# Substitutions in a minibinder against alkylmercury lyase

The target was alkylmercury lyase, a bacterial enzyme that cleaves carbon–mercury bonds.

Target sequence: MEITIQSFDGCPNRDLLEQRLAQALNSCGGDVTIAHHSVETPEDAARVGFRGSPTVLIDGVDPFAEGHAFVGLACRVYRTADGPSGSPSVAQLRAAIKDATTGQGEGSAL

Starting binder, 63 residues: NPIKIELEDMPEYGFVIVKITMPDGEEHLFGVPAELKDGKLVYDVDRAIYYIKLFLKQYFENN

Modelled complex:
């Protein structure tokens, strides 16, 4: 499993995402590689479809993508059980990691 | 219904939330980086305006 963190320099919540992700992975028994990808210009944001900083990709897929996604060099706001946040919650990250590991081996029958 | 644009200070996450409510009632949120200076959350207003414009362009190009 490869996890990519996309962010811009000075992103106020990159460290928060990294902290929550480390906690979420603490219950994961599989091999995980974490990569960082800087998105620093509006042109780069448009080219990669950047949904704001920080973004987490699990095997190249954004598990928190919404239907009408903003693409741009802005902070990303996540809706959590405790309200708006600068990062997904630990629970949201755990669920996304679990879905990625269970969905890779076989398709859902439902 | 009118498009609504609301700002909410979120100092704990280092940004100001821009909430855009579209005529169908859907809410779209993004953050503008901000710093707490002398008890005030300070941010680049031109950056906020630029991202509002960019969002609206993208929204109407995709609908």
């Amino acid at each position: 499993m490869e996890i990519t963190i996309q962010s811009f320099d000075g992103c106020p919540n990159r460290d928060l995402l990294e902290q929550r992700l480390a906690q979420a992975l603490n219950s994961c028994g599989g091999d995980v590689t974490i990569a960082h990808h800087s998105v620093e210009t509006p042109e780069d944001a448009a080219r990669v479809g950047f949904r704001g900083s920080p973004t987490v990709l699990i095997d190249g897929v954004d598990p928190f993508a919404e239907g009408h996604a903003f693409v741009g060099l802005a902070c990303r706001v996540y809706r959590t059980a405790d309200g708006p946040s600068g990062s997904p919650s630990v629970a949201q990250l755990r669920a996304a990691i679990k879905d990625a590991t269970t969905g890779q081996g076989e398709g859902s029958a439902l | 219904n009118p498009i609504k644009i609301e700002l909410e200070d979120m100092p704990e996450y280092g940004f100001v939330i821009v909430k855009i409510t579209m005529p169908d009632g859907e809410e779209h949120l993004f953050g503008v980086p901000a710093e707490l200076k002398d008890g005030k959350l300070v941010y680049d207003v031109d950056r906020a305006i630029y991202y509002i414009k960019l969002f609206l362009k993208q929204y109407f190009e995709n609908n």

The site consisted mostly of target loops: Phe8, Pro12 and Asn13, a largely hydrophobic stretch from His68 to Arg79, and Pro84 to Gly86, with helical Leu16 alongside. All structures and changes in binding came from computation, not experiment. Each variant carried substitutions in the binder and was compared with the reference, the best design up to that point.

## 1. Met10→Phe, Gly31→Leu, Pro33→Tyr, Tyr51→Ile

The binder's Met10 lay against the target's Pro84, Gly31 shared a backbone hydrogen bond with Cys75, and Pro33 touched Phe8 and Cys75. Binder Tyr51 covered Phe70, Leu73 and Ala74.

The predicted effect was to weaken binding greatly. No reliable pose emerged, although crowding of the backbone pairing at target Cys75 was a plausible cause.

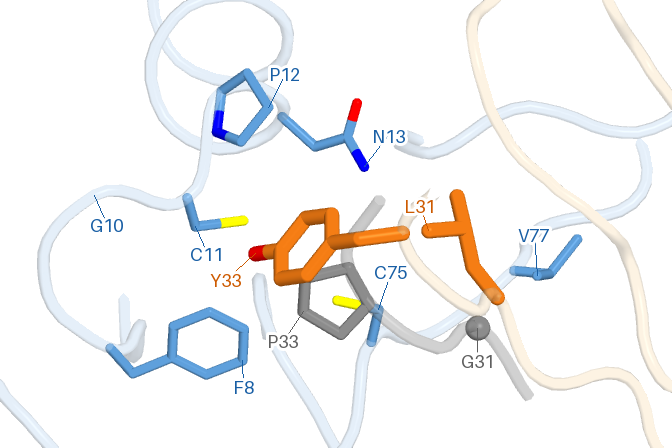
Pro33→Tyr and Gly31→Leu near target Phe8, Pro12 and Cys75, with old side chains gray, new ones orange and target residues blue. Dashes in these pictures mark polar contacts in a single prediction; a bond that most other predictions lack is treated as absent in the text.

## 2. Tyr13→Leu, Phe15→Asp, Leu54→Asn, Phe55→Leu

Binder Tyr13 sat among target Asn13, Leu16, Ser85 and Gly86, while Phe15 met Cys75, Val77 and Gly86. On the binder's helix, Leu54 and Phe55 touched Phe70.

This variant was expected to bind far less avidly than the reference. It could not be placed with confidence, perhaps because polar groups had replaced hydrophobic contacts in two regions.

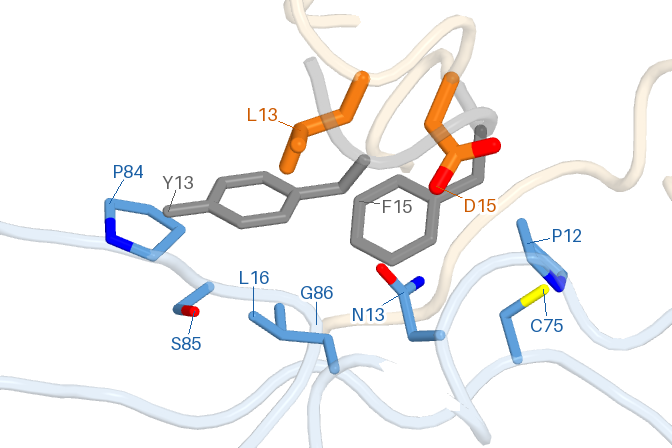
Tyr13→Leu and Phe15→Asp, overlaid on the reference pose near target Asn13, Leu16 and Cys75.

## 3. Gly14→Phe, Phe30→Trp, Arg47→Asn, Phe55→Asp

Binder Gly14 grazed target Pro12, and Phe30 brushed Phe70, Ala74, Cys75 and Val77. Binder Arg47 hydrogen-bonded to the Leu73 backbone, and Phe55 rested on Phe70.

Predicted binding deteriorated sharply, leaving no dependable model of the complex. Added bulk on the strands or a charge beside target Phe70 could have been responsible.

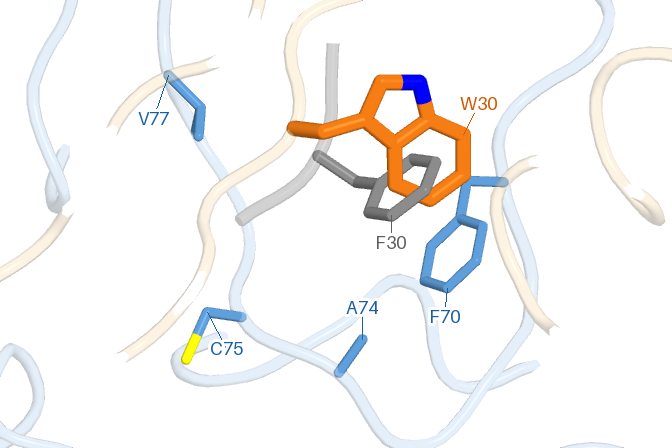
Phe30→Trp with target Phe70, Ala74, Cys75 and Val77.

## 4. Val42→Lys, Leu54→Met

Binder Val42 had no consistent partner, whereas Leu54 leaned on target Phe70.

The pair left modelled binding about as it was, and the reference was kept. Lys42 made no lasting contact and Met54 still met target Phe70, suggesting that another flexible hydrophobic side chain could serve there.

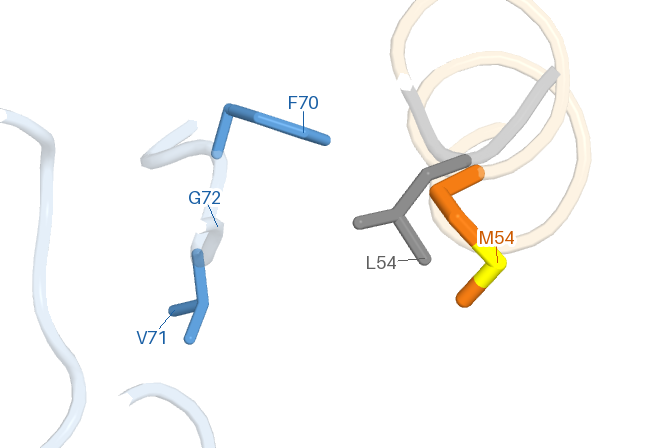
Leu54→Met beside target Phe70, Val71 and Gly72.

## 5. Tyr13→Asn, Phe30→Tyr, Tyr51→Arg

Besides their packing, binder Tyr13 hydrogen-bonded to target Ser85, and Tyr51 to the Leu73 backbone. Binder Phe30 skimmed the patch around Ala74.

The variant was predicted to bind much less avidly than the reference. Its pose was unresolved, but the removal of two well-packed aromatic rings offered a possible reason.

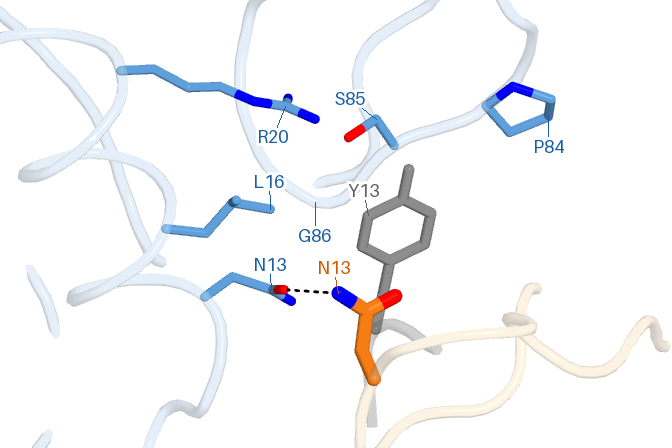
Binder Tyr13→Asn near target Asn13, Leu16 and Ser85.

## 6. Leu29→Ile, Val32→Lys, Leu54→Tyr

Binder Leu29 contacted target Val77 and Leu54 contacted Phe70, while Val32 had no regular contact.

Computed binding fell far below that of the reference, and no trustworthy pose was available to explain it. Two substitutions lay on the strand that paired with target Cys75, though the larger ring at binder position 54 could equally have interfered.

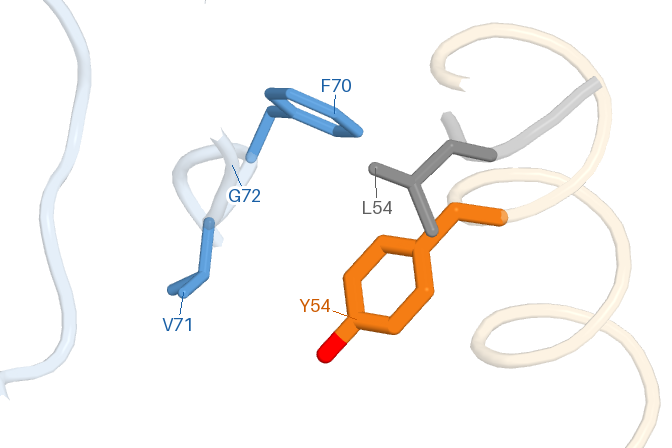
Leu54→Tyr with target Phe70, Val71 and Gly72.

## 7. Tyr13→Arg, Ile17→Val, Gly31→Asp

Binder Tyr13 reached target Leu16 and Ser85, Ile17 spanned Val77 and Pro84, and Gly31 paired with Cys75.

Together the substitutions were predicted to weaken binding severely, with no convincing pose. The lost ring or a carboxylate next to the paired backbones may have contributed. The starting design remained the reference.

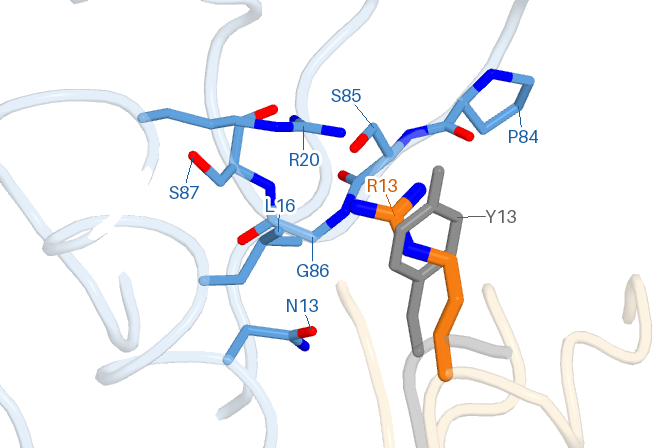
Tyr13→Arg, superimposed on the reference pose near target Asn13, Leu16 and Ser85.

## 8. Tyr51→Leu, Gln58→Glu

Binder Tyr51 lay across target Phe70, Leu73 and Ala74 and hydrogen-bonded to the Leu73 backbone. Binder Gln58 touched Val71 and bonded to its backbone.

This variant was expected to bind more avidly and became the reference. Leu51 retained target Phe70 and Ala74, Glu58 only grazed Val71, and both hydrogen bonds disappeared. However, binder Phe30 now settled against Ala74. The smaller leucine may have allowed a closer fit, although neither substitution was tested alone.

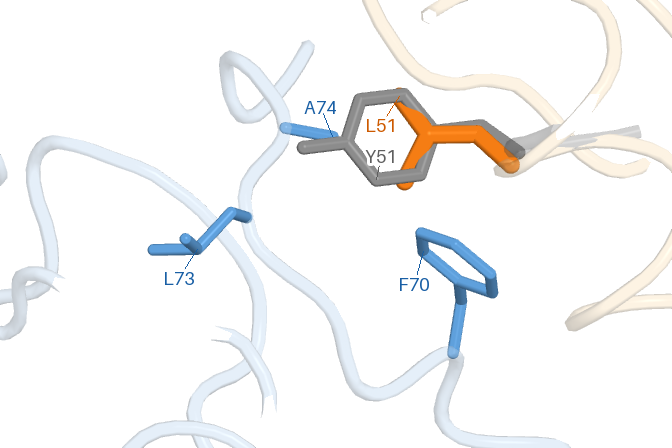
Tyr51→Leu beside target Phe70, Leu73 and Ala74.

## 9. Phe15→Tyr, Arg47→Lys

Binder Phe15 lay against target Cys75, Val77 and Gly86, and Arg47 bonded to the Leu73 backbone.

Predicted binding deteriorated relative to the new reference. Tyr15 preserved the packing and added hydrogen bonds to the target backbone at Ser85 and Gly86, while Lys47 scarcely reached Leu73. The new bonds may not have repaid the cost of burying a hydroxyl and losing arginine's bond.

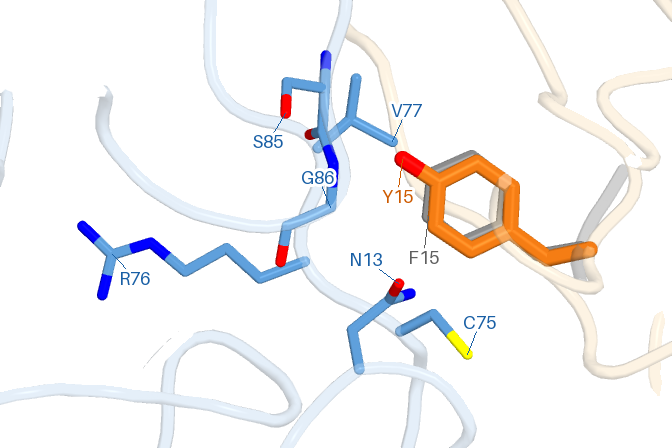
Phe15→Tyr among target Cys75, Val77, Ser85 and Gly86.

## 10. Ile17→Met, Phe30→Tyr, Leu51→Met

Binder Ile17 touched target Val77 and Pro84, while Phe30 and Leu51 shared Phe70 and Ala74.

The modelled effect was to weaken binding. Met17 kept both partners and Tyr30 lost target Phe70, while Met51 added Leu73 and binder Leu29 added Arg79. The contacts gave no clear explanation, though ordering two flexible methionines could have carried a cost.

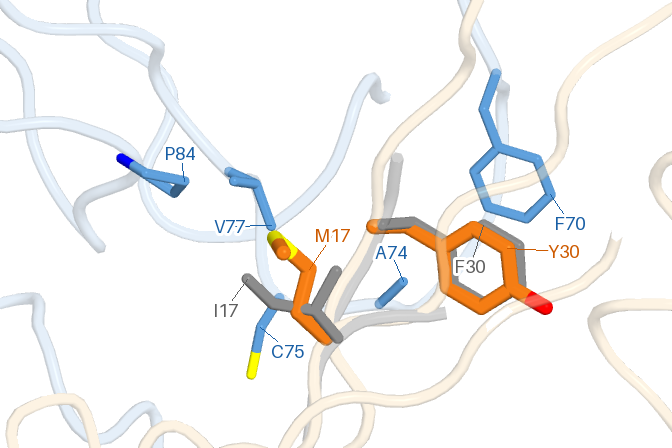
Phe30→Tyr and Ile17→Met with target Phe70, Ala74, Val77 and Pro84.

## 11. Ile17→Thr, Leu29→Phe, Leu51→Ile

Binder Ile17 and Leu29 both met target Val77, with Ile17 also reaching Pro84. Binder Leu51 rested on Phe70 and Ala74.

The variant was predicted to bind less avidly than the reference. Phe29 and Ile51 held the same partners, but Thr17 barely reached target Val77, and binder Phe30 came away from Ala74. Looser hydrophobic packing seemed the probable cause.

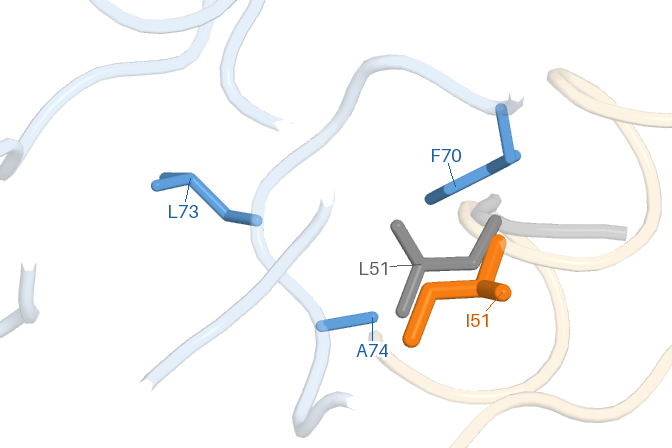
Leu51→Ile near target Phe70, Leu73 and Ala74.

## 12. Leu54→Glu, Glu58→Gln, Phe60→Tyr

Binder Leu54 touched target Phe70, Glu58 brushed Val71, and Phe60 had no stable contact.

Computed binding improved, and all three substitutions entered the reference. Glu54 still lay against target Phe70, and Tyr60 stayed uninvolved. The restored Gln58 contacted Phe70 and Val71 and regained its hydrogen bond to the Val71 backbone, although binder Glu27 lost its backbone bond to Arg79. An amide can donate to a backbone carbonyl where a carboxylate cannot, which may have contributed.

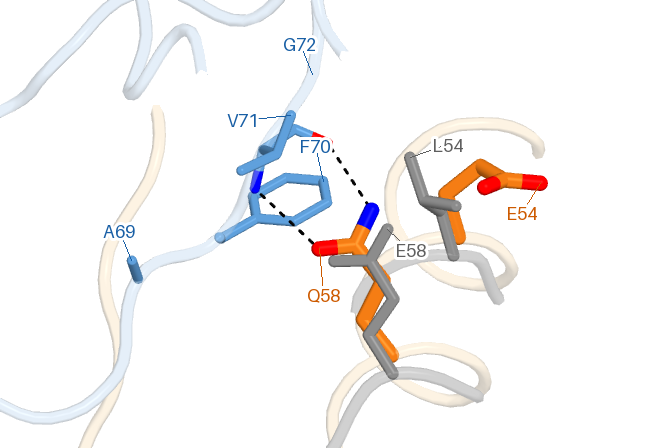
Glu58→Gln and Leu54→Glu beside target Phe70 and Val71.

## 13. Gly14→Asp, Arg47→Tyr, Leu51→Ala

Binder Gly14 skimmed target Pro12, Arg47 bonded to the Leu73 backbone, and Leu51 covered Phe70 and Ala74.

These substitutions were predicted to weaken binding. Asp14 pressed against target Pro12, Tyr47 maintained the Leu73 bond, and binder Glu27 recovered its bond to Arg79. Yet both Ala51 and binder Phe30 lost Ala74, suggesting that alanine was too small to support that patch.

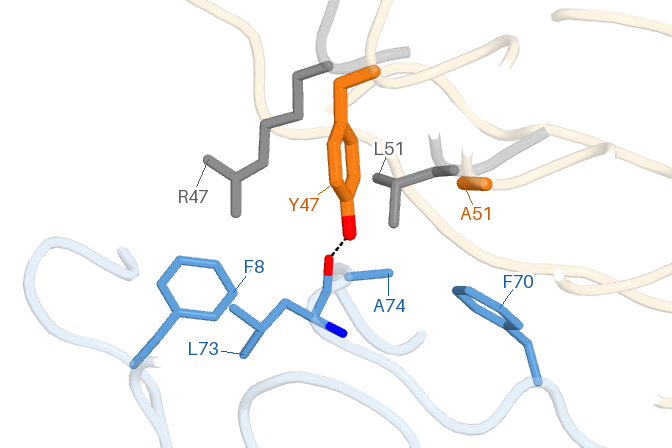
Leu51→Ala and Arg47→Tyr with target Phe70, Leu73 and Ala74.

## 14. Tyr13→Glu, Glu26→Ser, Val32→Leu, Asn63→Ser

Binder Tyr13 engaged target Asn13, Leu16, Ser85 and Gly86. Binder Glu26 had no persistent partner, while Val32 and Asn63 grazed Cys75 and His68, respectively.

The variant was expected to bind far less avidly than the reference. Glu13 hydrogen-bonded to target Ser85 and Gly86 but lost Asn13 and Leu16, and the other new residues gained nothing. Binder Met10, Phe15 and Tyr59 also lost Pro84, Val77 and His68, respectively. Removing the ring may have loosened the wider interface.

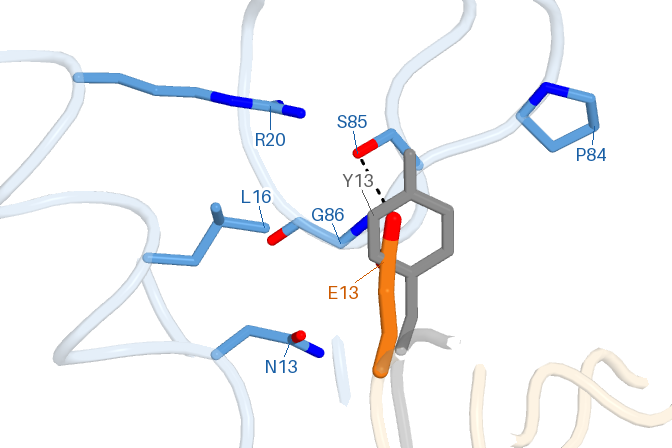
Tyr13→Glu among target Asn13, Leu16, Ser85 and Gly86.

## 15. Tyr13→Thr, Phe15→Trp, Phe30→Leu, Arg47→Val

Binder Tyr13 and Phe15 shared target Gly86, the former extending to Leu16 and the latter to Cys75 and Val77. Binder Phe30 met Phe70 and Ala74, and Arg47 bonded to Leu73.

Modelled binding deteriorated steeply. Thr13 kept only its backbone bond to target Asn13, Trp15 only Cys75, and Leu30 only Phe70. Val47 made no steady contact, and binder Pro33 lost Phe8. The decline probably reflected these accumulated losses.

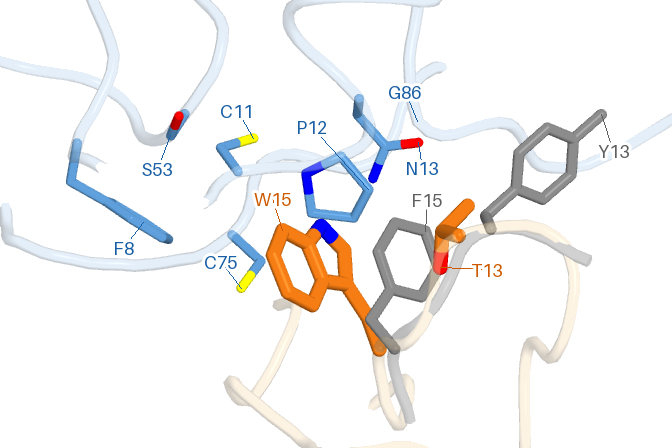
Phe15→Trp and Tyr13→Thr near target Phe8, Asn13, Cys75 and Gly86.

## 16. Phe15→Leu, Arg47→Gln, Tyr50→Gln, Leu51→Asn

Binder Phe15 contacted target Cys75, Val77 and Gly86. Along the binder's helix, Arg47 bonded to Leu73, Tyr50 brushed Pro42, and Leu51 touched Phe70 and Ala74.

The computed effect was weaker binding. Leu15 met target Pro12 and Cys75, neither glutamine held a contact, and Asn51 retained only Phe70. Binder Phe30 lost Ala74 and Pro33 lost Phe8, although the Glu27 bond to Arg79 returned. The smaller side chains apparently filled the site less well.

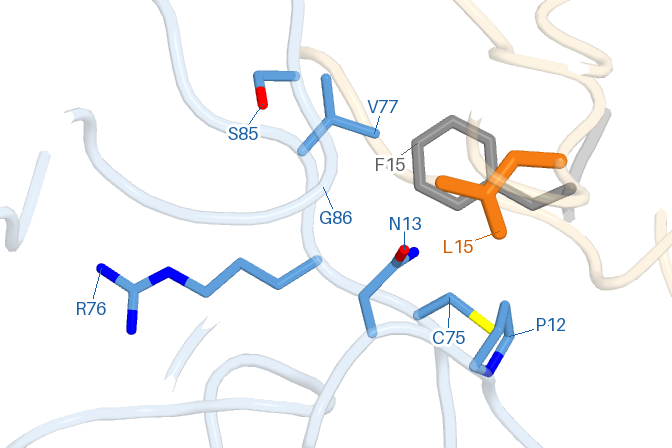
Phe15→Leu with target Pro12, Cys75, Val77 and Gly86.

## 17. Ile17→Leu, Leu36→Met, Glu54→Leu, Glu61→Ala

Binder Ile17 lay on target Val77 and Pro84, and Glu54 on Phe70. Binder Leu36 and Glu61 had no regular partners.

This variant was predicted to bind more avidly and was carried forward as the reference. Leu17 touched only target Val77, Leu54 met Phe70, and binder Glu27 regained its backbone bond to Arg79. Met36 and Ala61 stayed out of contact. Leucine may have suited the aromatic ring better than glutamate, but the opposite exchange had accompanied the gain in variant 12, so the cause remained uncertain.

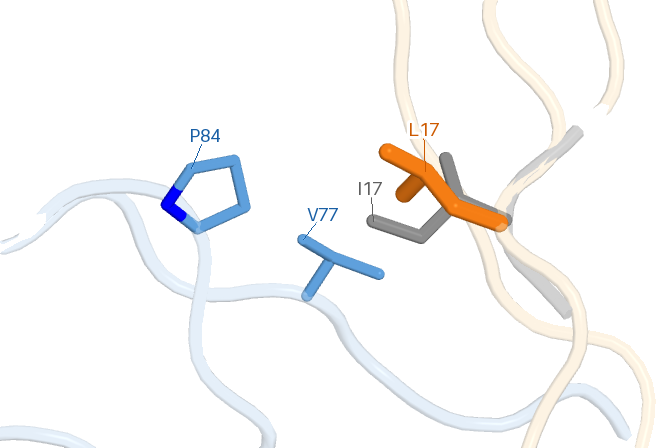
Ile17→Leu beside target Val77 and Pro84.

## 18. Gly31→Ile, Leu51→Phe

Binder Gly31 paired with the backbone of target Cys75, and Leu51 rested on Phe70 and Ala74.

Predicted binding deteriorated greatly, and the reference stood. No reliable pose was found, as with every replacement of Gly31. A side chain there probably obstructed the backbone pairing, though Phe51 could also have contributed.

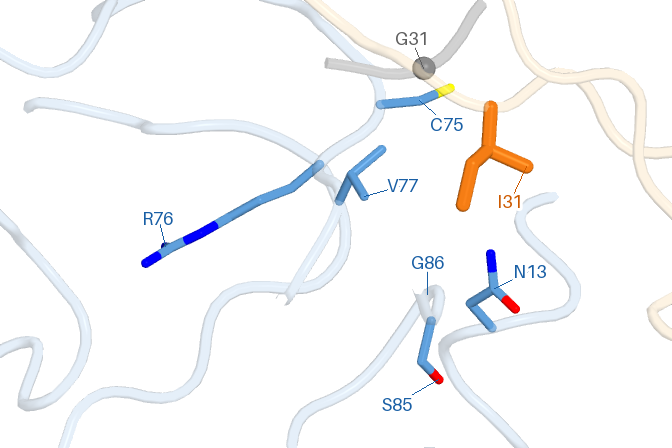
Gly31→Ile near target Cys75, Arg76 and Val77.

## The final design and what the predictions favored

Variant 17 was the best overall, with predicted binding far better than at the start. Its net substitutions were Ile17→Leu, Leu36→Met, Tyr51→Leu, Phe60→Tyr and Glu61→Ala.

Final sequence: NPIKIELEDMPEYGFVLVKITMPDGEEHLFGVPAEMKDGKLVYDVDRAIYLIKLFLKQYYANN

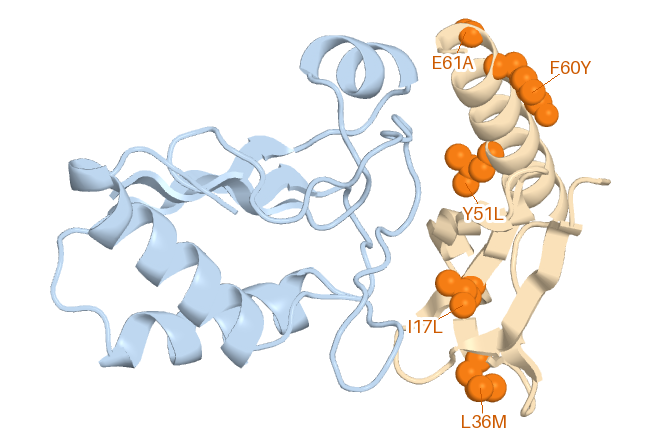
The final complex, with the target pale blue, the binder pale orange and side chains that differ from the start as orange spheres.

Because substitutions always came in groups, the preferences at each position were inferred. On the binder's strands and adjoining loop, the predictions favored glycine at 31 for backbone pairing with target Cys75, tyrosine at 13 for packing on Asn13 and Leu16 and bonding to Ser85, and phenylalanine at 15 against Cys75 and Val77. Aliphatic residues at binder positions 17 and 29 covered Val77, while Met10 and Pro33 met the target's Pro84 and Phe8.

Around target Phe70 and Ala74, the predictions favored a hydrophobic cluster of binder Phe30, Leu51 and Phe55, with position 54 accepting leucine, methionine or even glutamate. Hydrogen-bond donors flanked it, binder Arg47 reaching the target backbone at Leu73 and Gln58 at Val71, although the latter bond was not essential.

The predictions argued against any side chain at binder position 31, loss of the ring at 13, replacement of the phenylalanines at 15, 30 or 55, and very small or polar residues at 51. They generally favored snug packing around the paired backbones over the addition of hydrogen bonds.